A minibinder against a bacterial TfoX N-terminal domain

The surface covered by the binder combined short strands with the loops around them, placing aromatic and aliphatic side chains among lysines and arginines. It belonged to a bacterial TfoX N-terminal domain-containing protein, and the binder was a helical chain of 75 residues. All structures and effects described here were computed, and none was measured experimentally.

Target sequence: MAKFFSLTWAFEAFEDSPTFFTKRMFGGLAAYVEGKMVLVIFENPDDREYRGKVYNFDLWNGILLPLERKVHATLINDFPELINHPVLPKWLYLPMSNEYFETTIETISSLIAKNDPRFGIYPQTKTSKKLKKKK

Starting binder sequence: SLLEKYLSEDGLNESLVDQETLQIFLSIQTGIVPREHAKDFLDFVADQIEYGIVSEEEKLQMKVFIKRFYEKVFN

Modelled complex:
């Protein structure tokens, strides 16, 4: 069964890049640009419980931001609505139910288009580690 | 548990799996998911196989991922 994603507008600022592509990822849709996984869409509503805790947002219905922990503080300062994902705490998450969802994601998408170094992770292989330069 | 079910499943035809995509997902997740959260993440993947809107090709990809990720993290 093919899943249709309503949130692909989140890619609009960078989807015309010649390096842009997407892949399905654990029921979601991951976007890549410049060799980095920069954004993952999940559209699975009505799942709010994890380890006995009930959250006031859907855990897998929104945007996950693949990134390194070292950038979390600056990003949460710039976008206080971002949270650590309860299941994947190394990544930041914005649930679709957040009232700033569209505005925040549009801004983040624009930053990704400008190659803001805080967004995205490179696939970890031994070759990619050797080729990666400190920025 | 669903995770135990999928860890014990045999007969998976790995030749039908997109190996490039599998290796990308393995490299990312083994580098990002802390060992102490690994089973929780695999529980989510198992839930997506069982209850998610995913194709049979995607299910096979995720089932193979579960086995390979578990082996890589815990073995």
């Amino acid at each position: 069964m093919a899943k249709f994603f309503s949130l692909t507008w989140a890619f609009e600022a960078f989807e015309d890049s010649p390096t842009f592509f997407t892949k399905r990822m654990f029921g979601g849709l991951a976007a890549y640009v410049e060799g980095k996984m920069v954004l993952v869409i999940f559209e699975n509503p009505d799942d709010r419980e994890y380890r006995g805790k009930v959250y006031n947002f859907d855990l897998w219905n929104g945007i996950l931001l693949p990134l390194e922990r070292k950038v979390h503080a600056t990003l949460i300062n710039d976008f206080p609505e971002l949270i650590n994902h309860p299941v994947l705490p190394k990544w930041l998450y914005l649930p679709m139910s957040n009232e700033y969802f569209e505005t925040t994601i549009e801004t983040i998408s624009s930053l990704i288009a400008k190659n803001d170094p805080r967004f995205g992770i490179y696939p970890q292989t031994k070759t990619s580690k050797k080729l990666k330069k400190k920025k | 548990s669903l995770l135990e079910k999928y860890l014990s499943e045999d007969g998976l035809n790995e030749s039908l799996v997109d190996q490039e995509t599998l290796q990308i997902f393995l490299s990312i997740q083994t580098g990002i998911v802390p060992r102490e959260h690994a089973k929780d993440f695999l529980d989510f993947v198992a839930d997506q196989i069982e209850y998610g809107i995913v194709s049979e090709e995607e299910k096979l990809q995720m089932k193979v991922f579960i086995k390979r990720f578990y082996e890589k993290v815990f073995n």

The starting model met the target mainly through helices 2, 3 and 4. The binder's Phe25, Gln29, Phe41, Val45, Gln48, Met62 and Phe65 surrounded the target's loop residue Phe26, while its Asp18, Asp40 and Glu58 paired with the target's Lys23, Arg51 and Arg24, respectively. Each trial changed the running best, initially this design, and was judged against it.

Trial 1, F44L, was predicted to impair binding. In helix 3, the binder's Phe44 had rested against the target's Phe42 and Trp60, whereas the leucine variant could not be placed reliably on the target. Leucine is hydrophobic but smaller and lacks a flat ring, so it may have matched these aromatic partners less well.

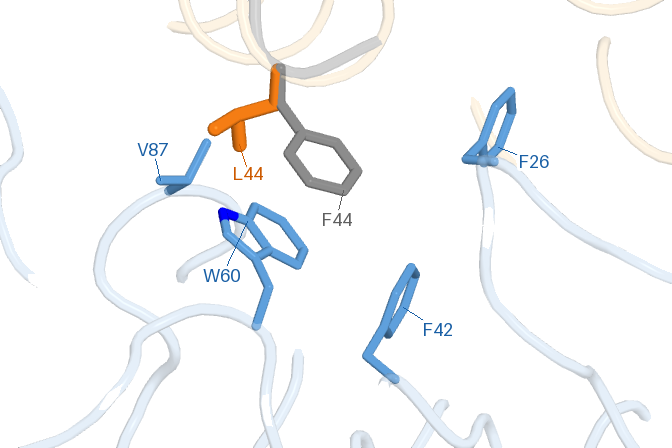
F44L, overlaid on the earlier design's pose, with the old side chain in gray, the new one in orange and the target's Phe26, Phe42, Trp60 and Val87 in blue. These views use one predicted model apiece and draw its polar contacts as dashes; the description keeps to bonds found in a majority of the models.

With S27M + I53A in trial 2, predicted affinity decreased. The binder's Ser27, in helix 2, had hydrogen-bonded to the backbone of the target's Gln124. Its loop residue Ile53 had touched the target's Met1 and Lys3 and made a backbone hydrogen bond to Arg24. The changes removed a hydroxyl and shortened a hydrophobic side chain, but no dependable complex emerged and their effects could not be separated.

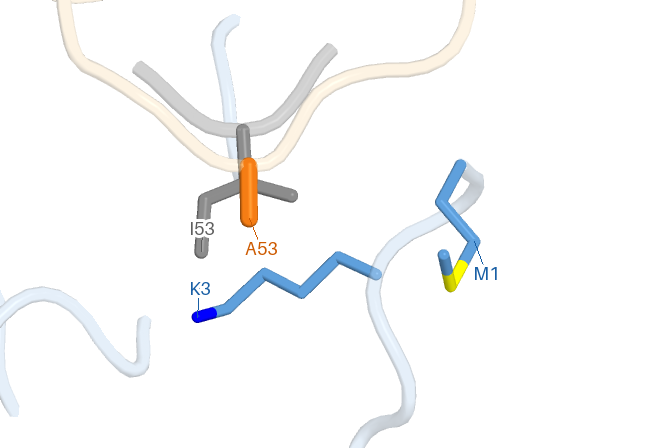
I53A beside the target's Met1 and Lys3.

Trial 3 combined S27A + I53E, and the predicted effect was negative. Alanine could not supply the serine's side-chain hydrogen bond, and glutamate put a charge where isoleucine had offered nonpolar packing. The binder's position was again uncertain, leaving no evidence that the new acid paired with the target's Lys3.

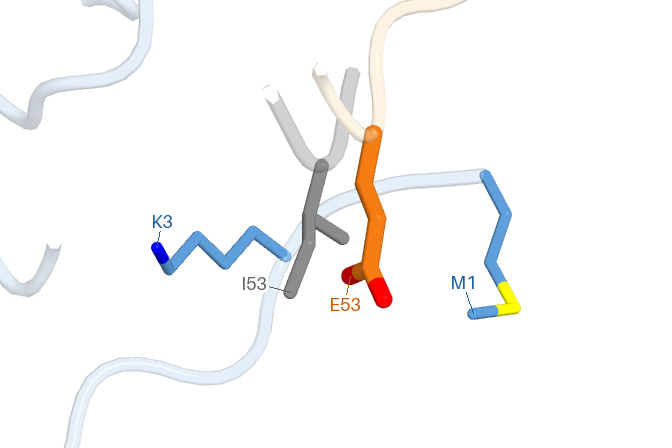
I53E near the target's Met1 and Lys3.

The modelled interface deteriorated with S27A alone in trial 4, and no trustworthy pose was found. Since alanine differs from serine only by the hydroxyl, the bond to the target's Gln124 backbone plausibly helped seat the starting design. This loss could also have contributed in both preceding trials.

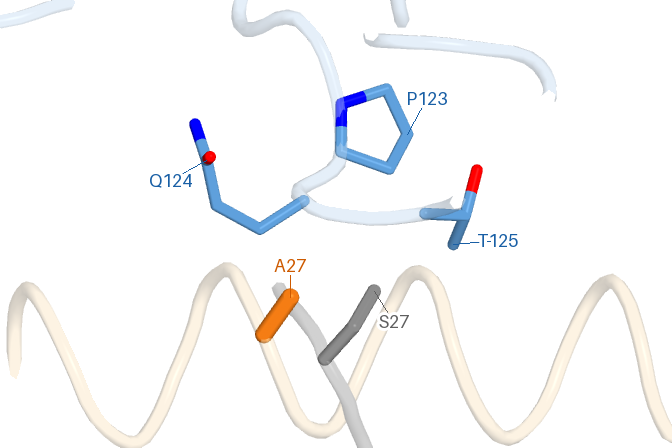
S27A alongside the target's Pro123, Gln124 and Thr125.

F44W, in trial 5, lowered predicted affinity. Tryptophan preserved aromatic character opposite the target's Phe42 and Trp60, yet the binding arrangement became uncertain. Taken with the leucine result, this suggested that the site was sensitive to shape, with the double ring perhaps too bulky.

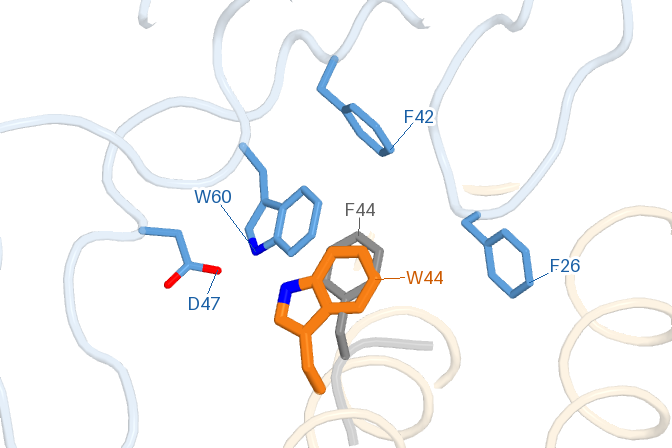
F44W among the target's Phe26, Phe42, Asp47 and Trp60.

Trial 6 introduced E58R, which was predicted to impair binding. From helix 4, the binder's Glu58 had lain against the target's Arg24 and formed a salt bridge with it. The variant had no reliable placement, but repulsion between neighbouring arginines, in place of that attraction, was a reasonable explanation.

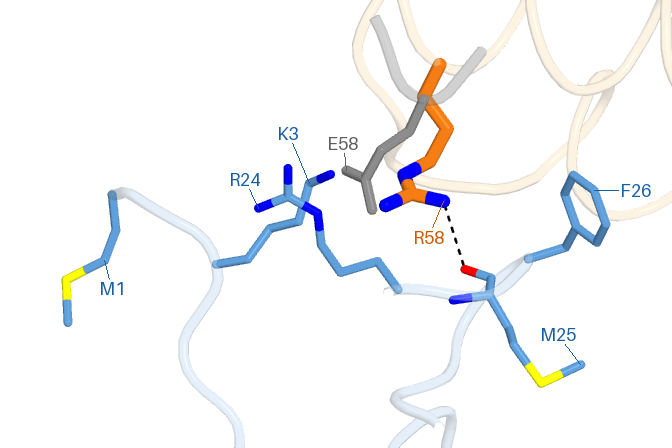
E58R with the target's Arg24, Met25 and Phe26.

For F44M + F65H in trial 7, the predicted effect was negative. Flexible methionine replaced the ring facing the target's Phe42 and Trp60, while the more polar histidine replaced a helix 4 ring touching its Phe26. Either could have loosened the hydrophobic packing, and the poorly defined complex did not distinguish between them.

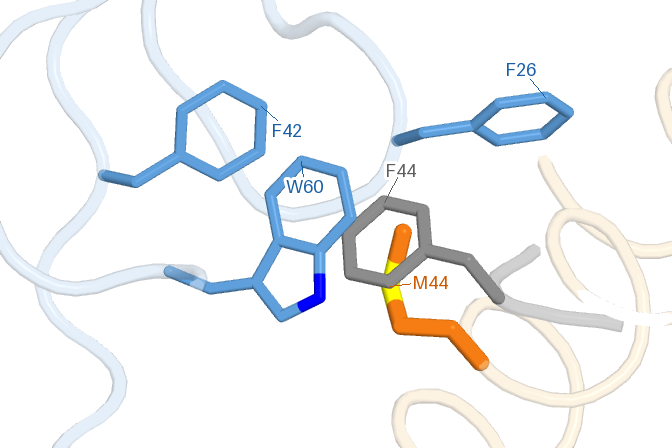
F44M next to the target's Phe26, Phe42 and Trp60.

Predicted affinity fell with D40N in trial 8. The binder's Asp40, in helix 3, had packed against and hydrogen-bonded to the target's Tyr50, besides pairing with Arg51. Asparagine has a similar size but no charge. Without a credible pose, however, it remained unclear whether the missing charge was responsible.

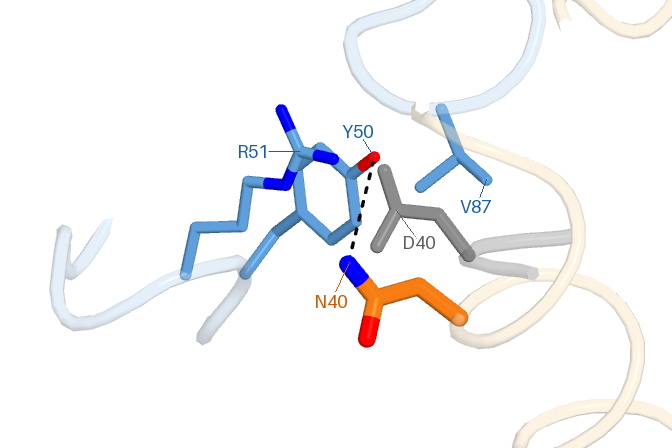
D40N facing the target's Tyr50, Arg51 and Val87.

In trial 9, F44Y caused the modelled interface to deteriorate, and the binder could not be positioned with confidence. Tyrosine adds only a hydroxyl to the original ring, but the site beside the target's Phe42 and Trp60 may have lacked room or a polar partner for it. The starting design remained the running best.

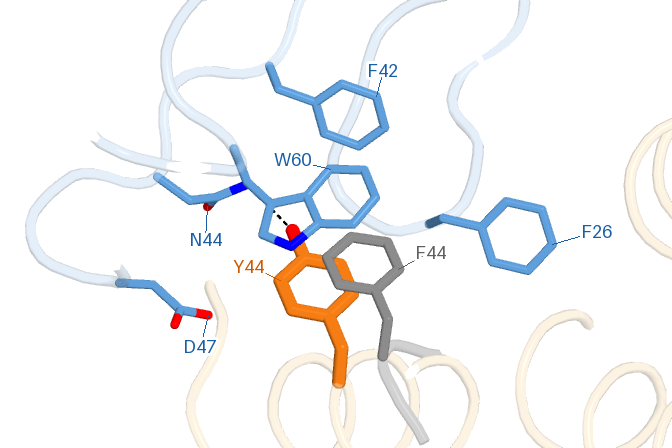
F44Y surrounded by the target's Phe26, Phe42, Asn44, Asp47 and Trp60.

Trial 10 made the changes Q23E + F25Y, and predicted affinity increased greatly. Both lay in helix 2, where position 23 had no persistent target contact before or after. The binder's Tyr25 kept the phenylalanine's packing on the target's Met25 and Phe26, and now also touched Arg24 and hydrogen-bonded to its backbone. Elsewhere, the binder's Gln48 gained a hydrogen bond to the target's Asn44. A hydroxyl that anchored an already packed ring offered a plausible explanation, although neither change was tested alone. Both were carried forward.

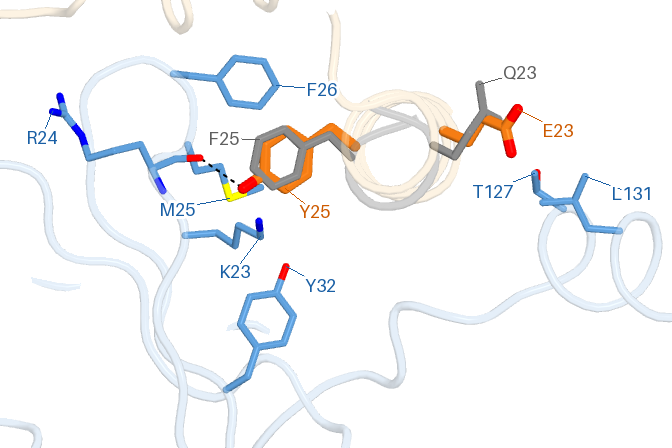
Q23E + F25Y, with the target's Lys23, Arg24, Met25, Phe26 and Tyr32.

I53E, applied to this new running best in trial 11, was predicted to impair binding severely. Glutamate still touched the target's Lys3 but formed no salt bridge, and the backbone hydrogen bond to Arg24 disappeared. The binder's Gln48 also lost its bond to Asn44, although its Val33 gained contact with the target's Leu88. Isoleucine may have held the loop in a shape suited to backbone pairing.

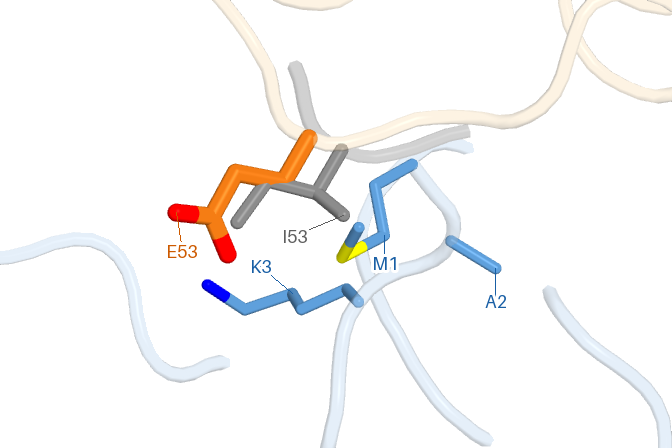
I53E beside the target's Met1, Ala2 and Lys3.

The predicted effect of V45I in trial 12 was strongly negative. Like valine, isoleucine at this helix 3 position touched the target's Phe26, but the binder's Gln48 lost contact with that ring. The binder's His37 meanwhile gained packing against the target's Pro89. One extra carbon may have crowded the site around Phe26, though the contacts only partly explained so large an effect.

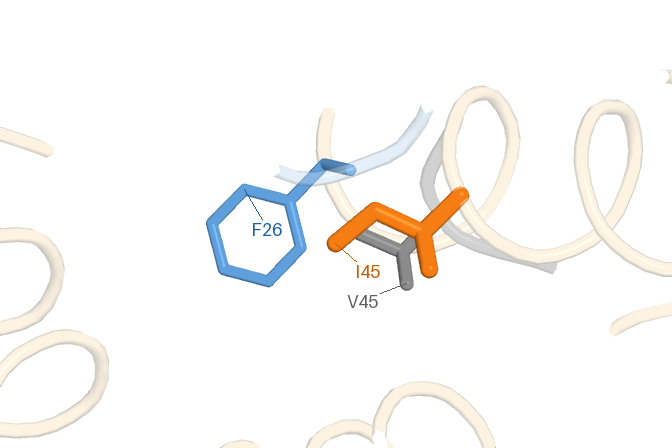
V45I against the target's Phe26.

With F65A in trial 13, the modelled interface deteriorated sharply. Alanine no longer reached the target's Phe26, and contacts shifted elsewhere. The binder's Ile28 exchanged the target's Ile121 for Met25, Ile32 gained Leu88, and His37 lost its bond to the Val87 backbone. At the target's Lys23, a hydrogen bond from Thr21 replaced the salt bridge from Asp18. Removing the ring probably left a cavity that disturbed the wider fit.

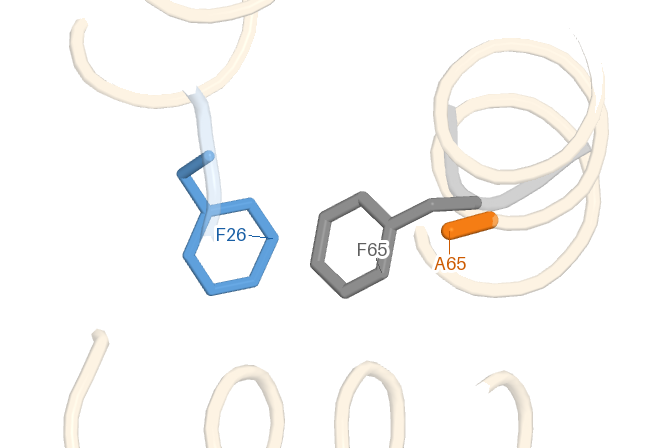
F65A opposite the target's Phe26.

Trial 14, E23R + M62W, brought a large decrease in predicted affinity and left no convincing pose. The binder's Glu23 had made no lasting target contact, whereas Met62, in helix 4, had packed against the target's Phe26. Rigid tryptophan may have overfilled that space, but the charge reversal near a basic surface could also have contributed.

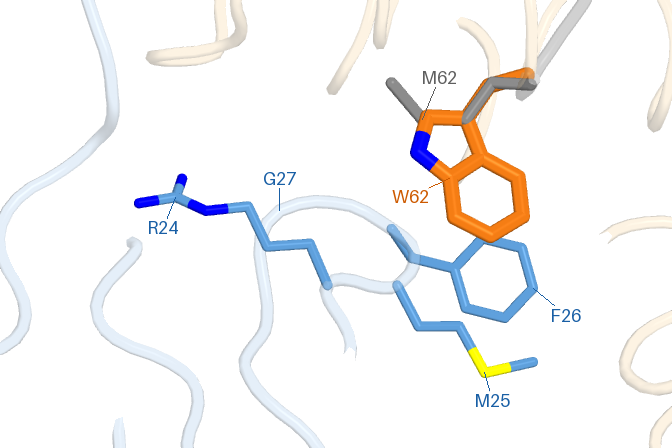
M62W near the target's Arg24, Met25, Phe26 and Gly27.

I24E was predicted to improve binding in trial 15. In helix 2, the binder's Ile24 had touched only the target's Pro123. Glutamate retained that contact, formed a salt bridge with Lys23, and both packed against and hydrogen-bonded to Tyr32. The binder's Thr21 gained a hydrogen bond to Lys23, while Asp18 lost its salt bridge there and His37 its bond to the Val87 backbone. An acid apparently suited the neighbouring amine and hydroxyl better than a purely nonpolar group, and the variant became the running best.

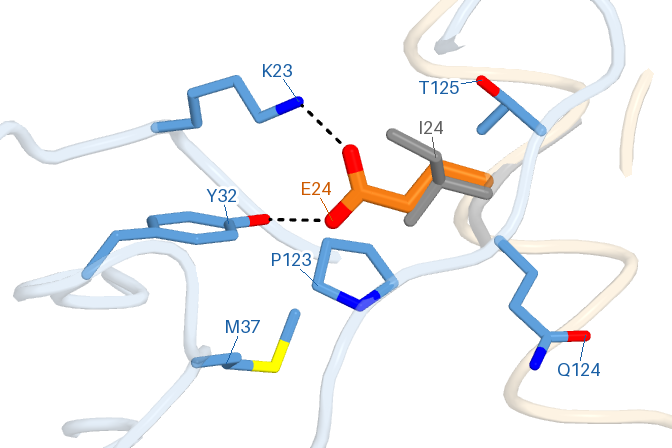
I24E with the target's Lys23, Tyr32, Met37 and Pro123.

In trial 16, Q29F + G31R improved the modelled interface. The binder's Gln29, in helix 2, had touched only the target's Phe26, whereas phenylalanine also reached Met25, Leu88 and Trp91. Arg31 kept the backbone hydrogen bond that glycine had made to the target's Lys90, and the binder's His37 regained its bond to the Val87 backbone. Fuller hydrophobic packing was a likely contributor, but arginine might also have stabilized the helix, and the effects were not separated. Both changes were retained.

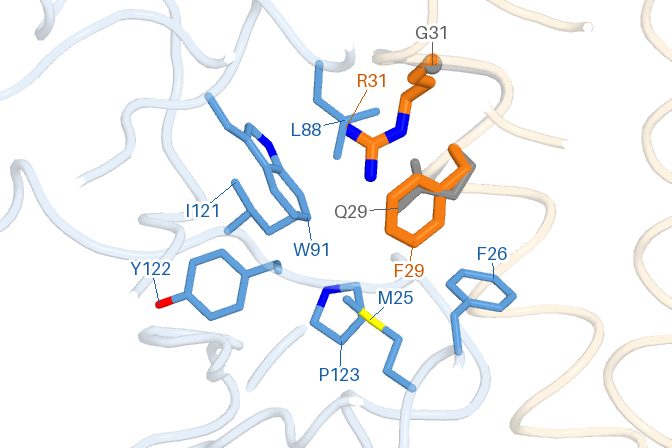
Q29F + G31R, with the target's Met25, Phe26, Leu88 and Trp91.

D40P, in trial 17, left predicted affinity essentially unchanged. Proline still packed against the target's Tyr50 but gave up the hydrogen bond to it and the salt bridge with Arg51. Those polar contacts therefore seemed dispensable in this design. The contacts did not explain why proline was tolerated when asparagine had not been, though the two were tried in different backgrounds. The running best kept Asp40.

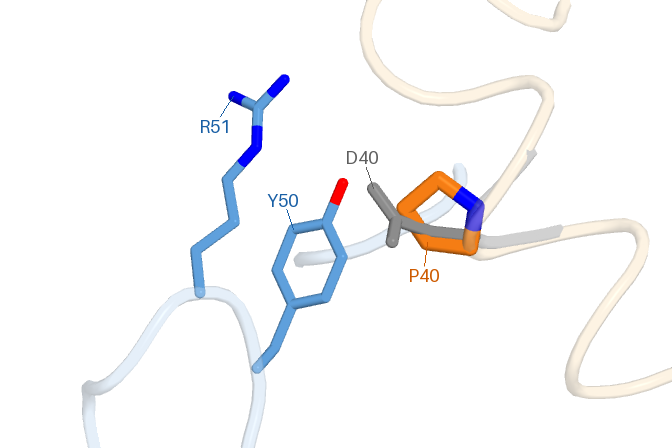
D40P beside the target's Tyr50 and Arg51.

The best design overall came from trial 16 and carried Q23E + I24E + F25Y + Q29F + G31R. Its interface was modelled with confidence, and it was predicted to bind far better than the starting design.

Final binder sequence: SLLEKYLSEDGLNESLVDQETLEEYLSIFTRIVPREHAKDFLDFVADQIEYGIVSEEEKLQMKVFIKRFYEKVFN

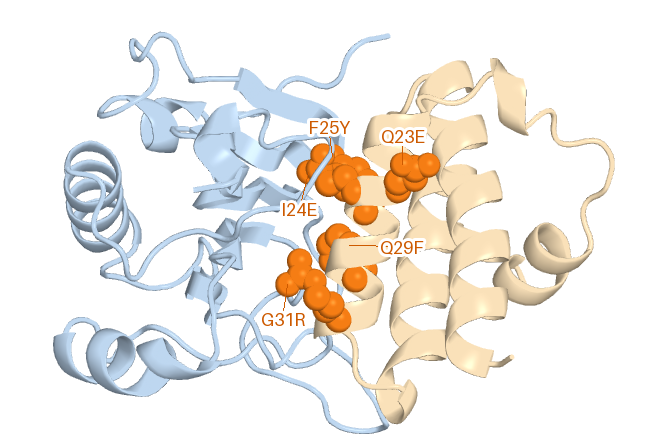
The final complex, with the target in pale blue, the binder in pale orange and the side chains that differ from the start as orange spheres.

The predictions favored a closely fitted, largely hydrophobic enclosure for the target's Phe26, with valine at binder position 45 and phenylalanine at 65. The best design completed it with Tyr25, Phe29, Phe41, Gln48 and Met62, although Tyr25 and Phe29 each arrived with a second change. Opposite the target's Phe42 and Trp60, phenylalanine was preferred at position 44 over every alternative tried.

Around this core, the models favored acids at binder positions 24 and 58, facing the target's Lys23 and Arg24, and Tyr25 and Ile53 for hydrogen bonds to Arg24. Serine was preferred at 27 in the starting design, while position 40 accepted proline in the best design. The predictions argued against adding bulk at 45, removing the ring at 65, placing a positive charge at 58, or putting an acid at 53 merely because a lysine lay nearby.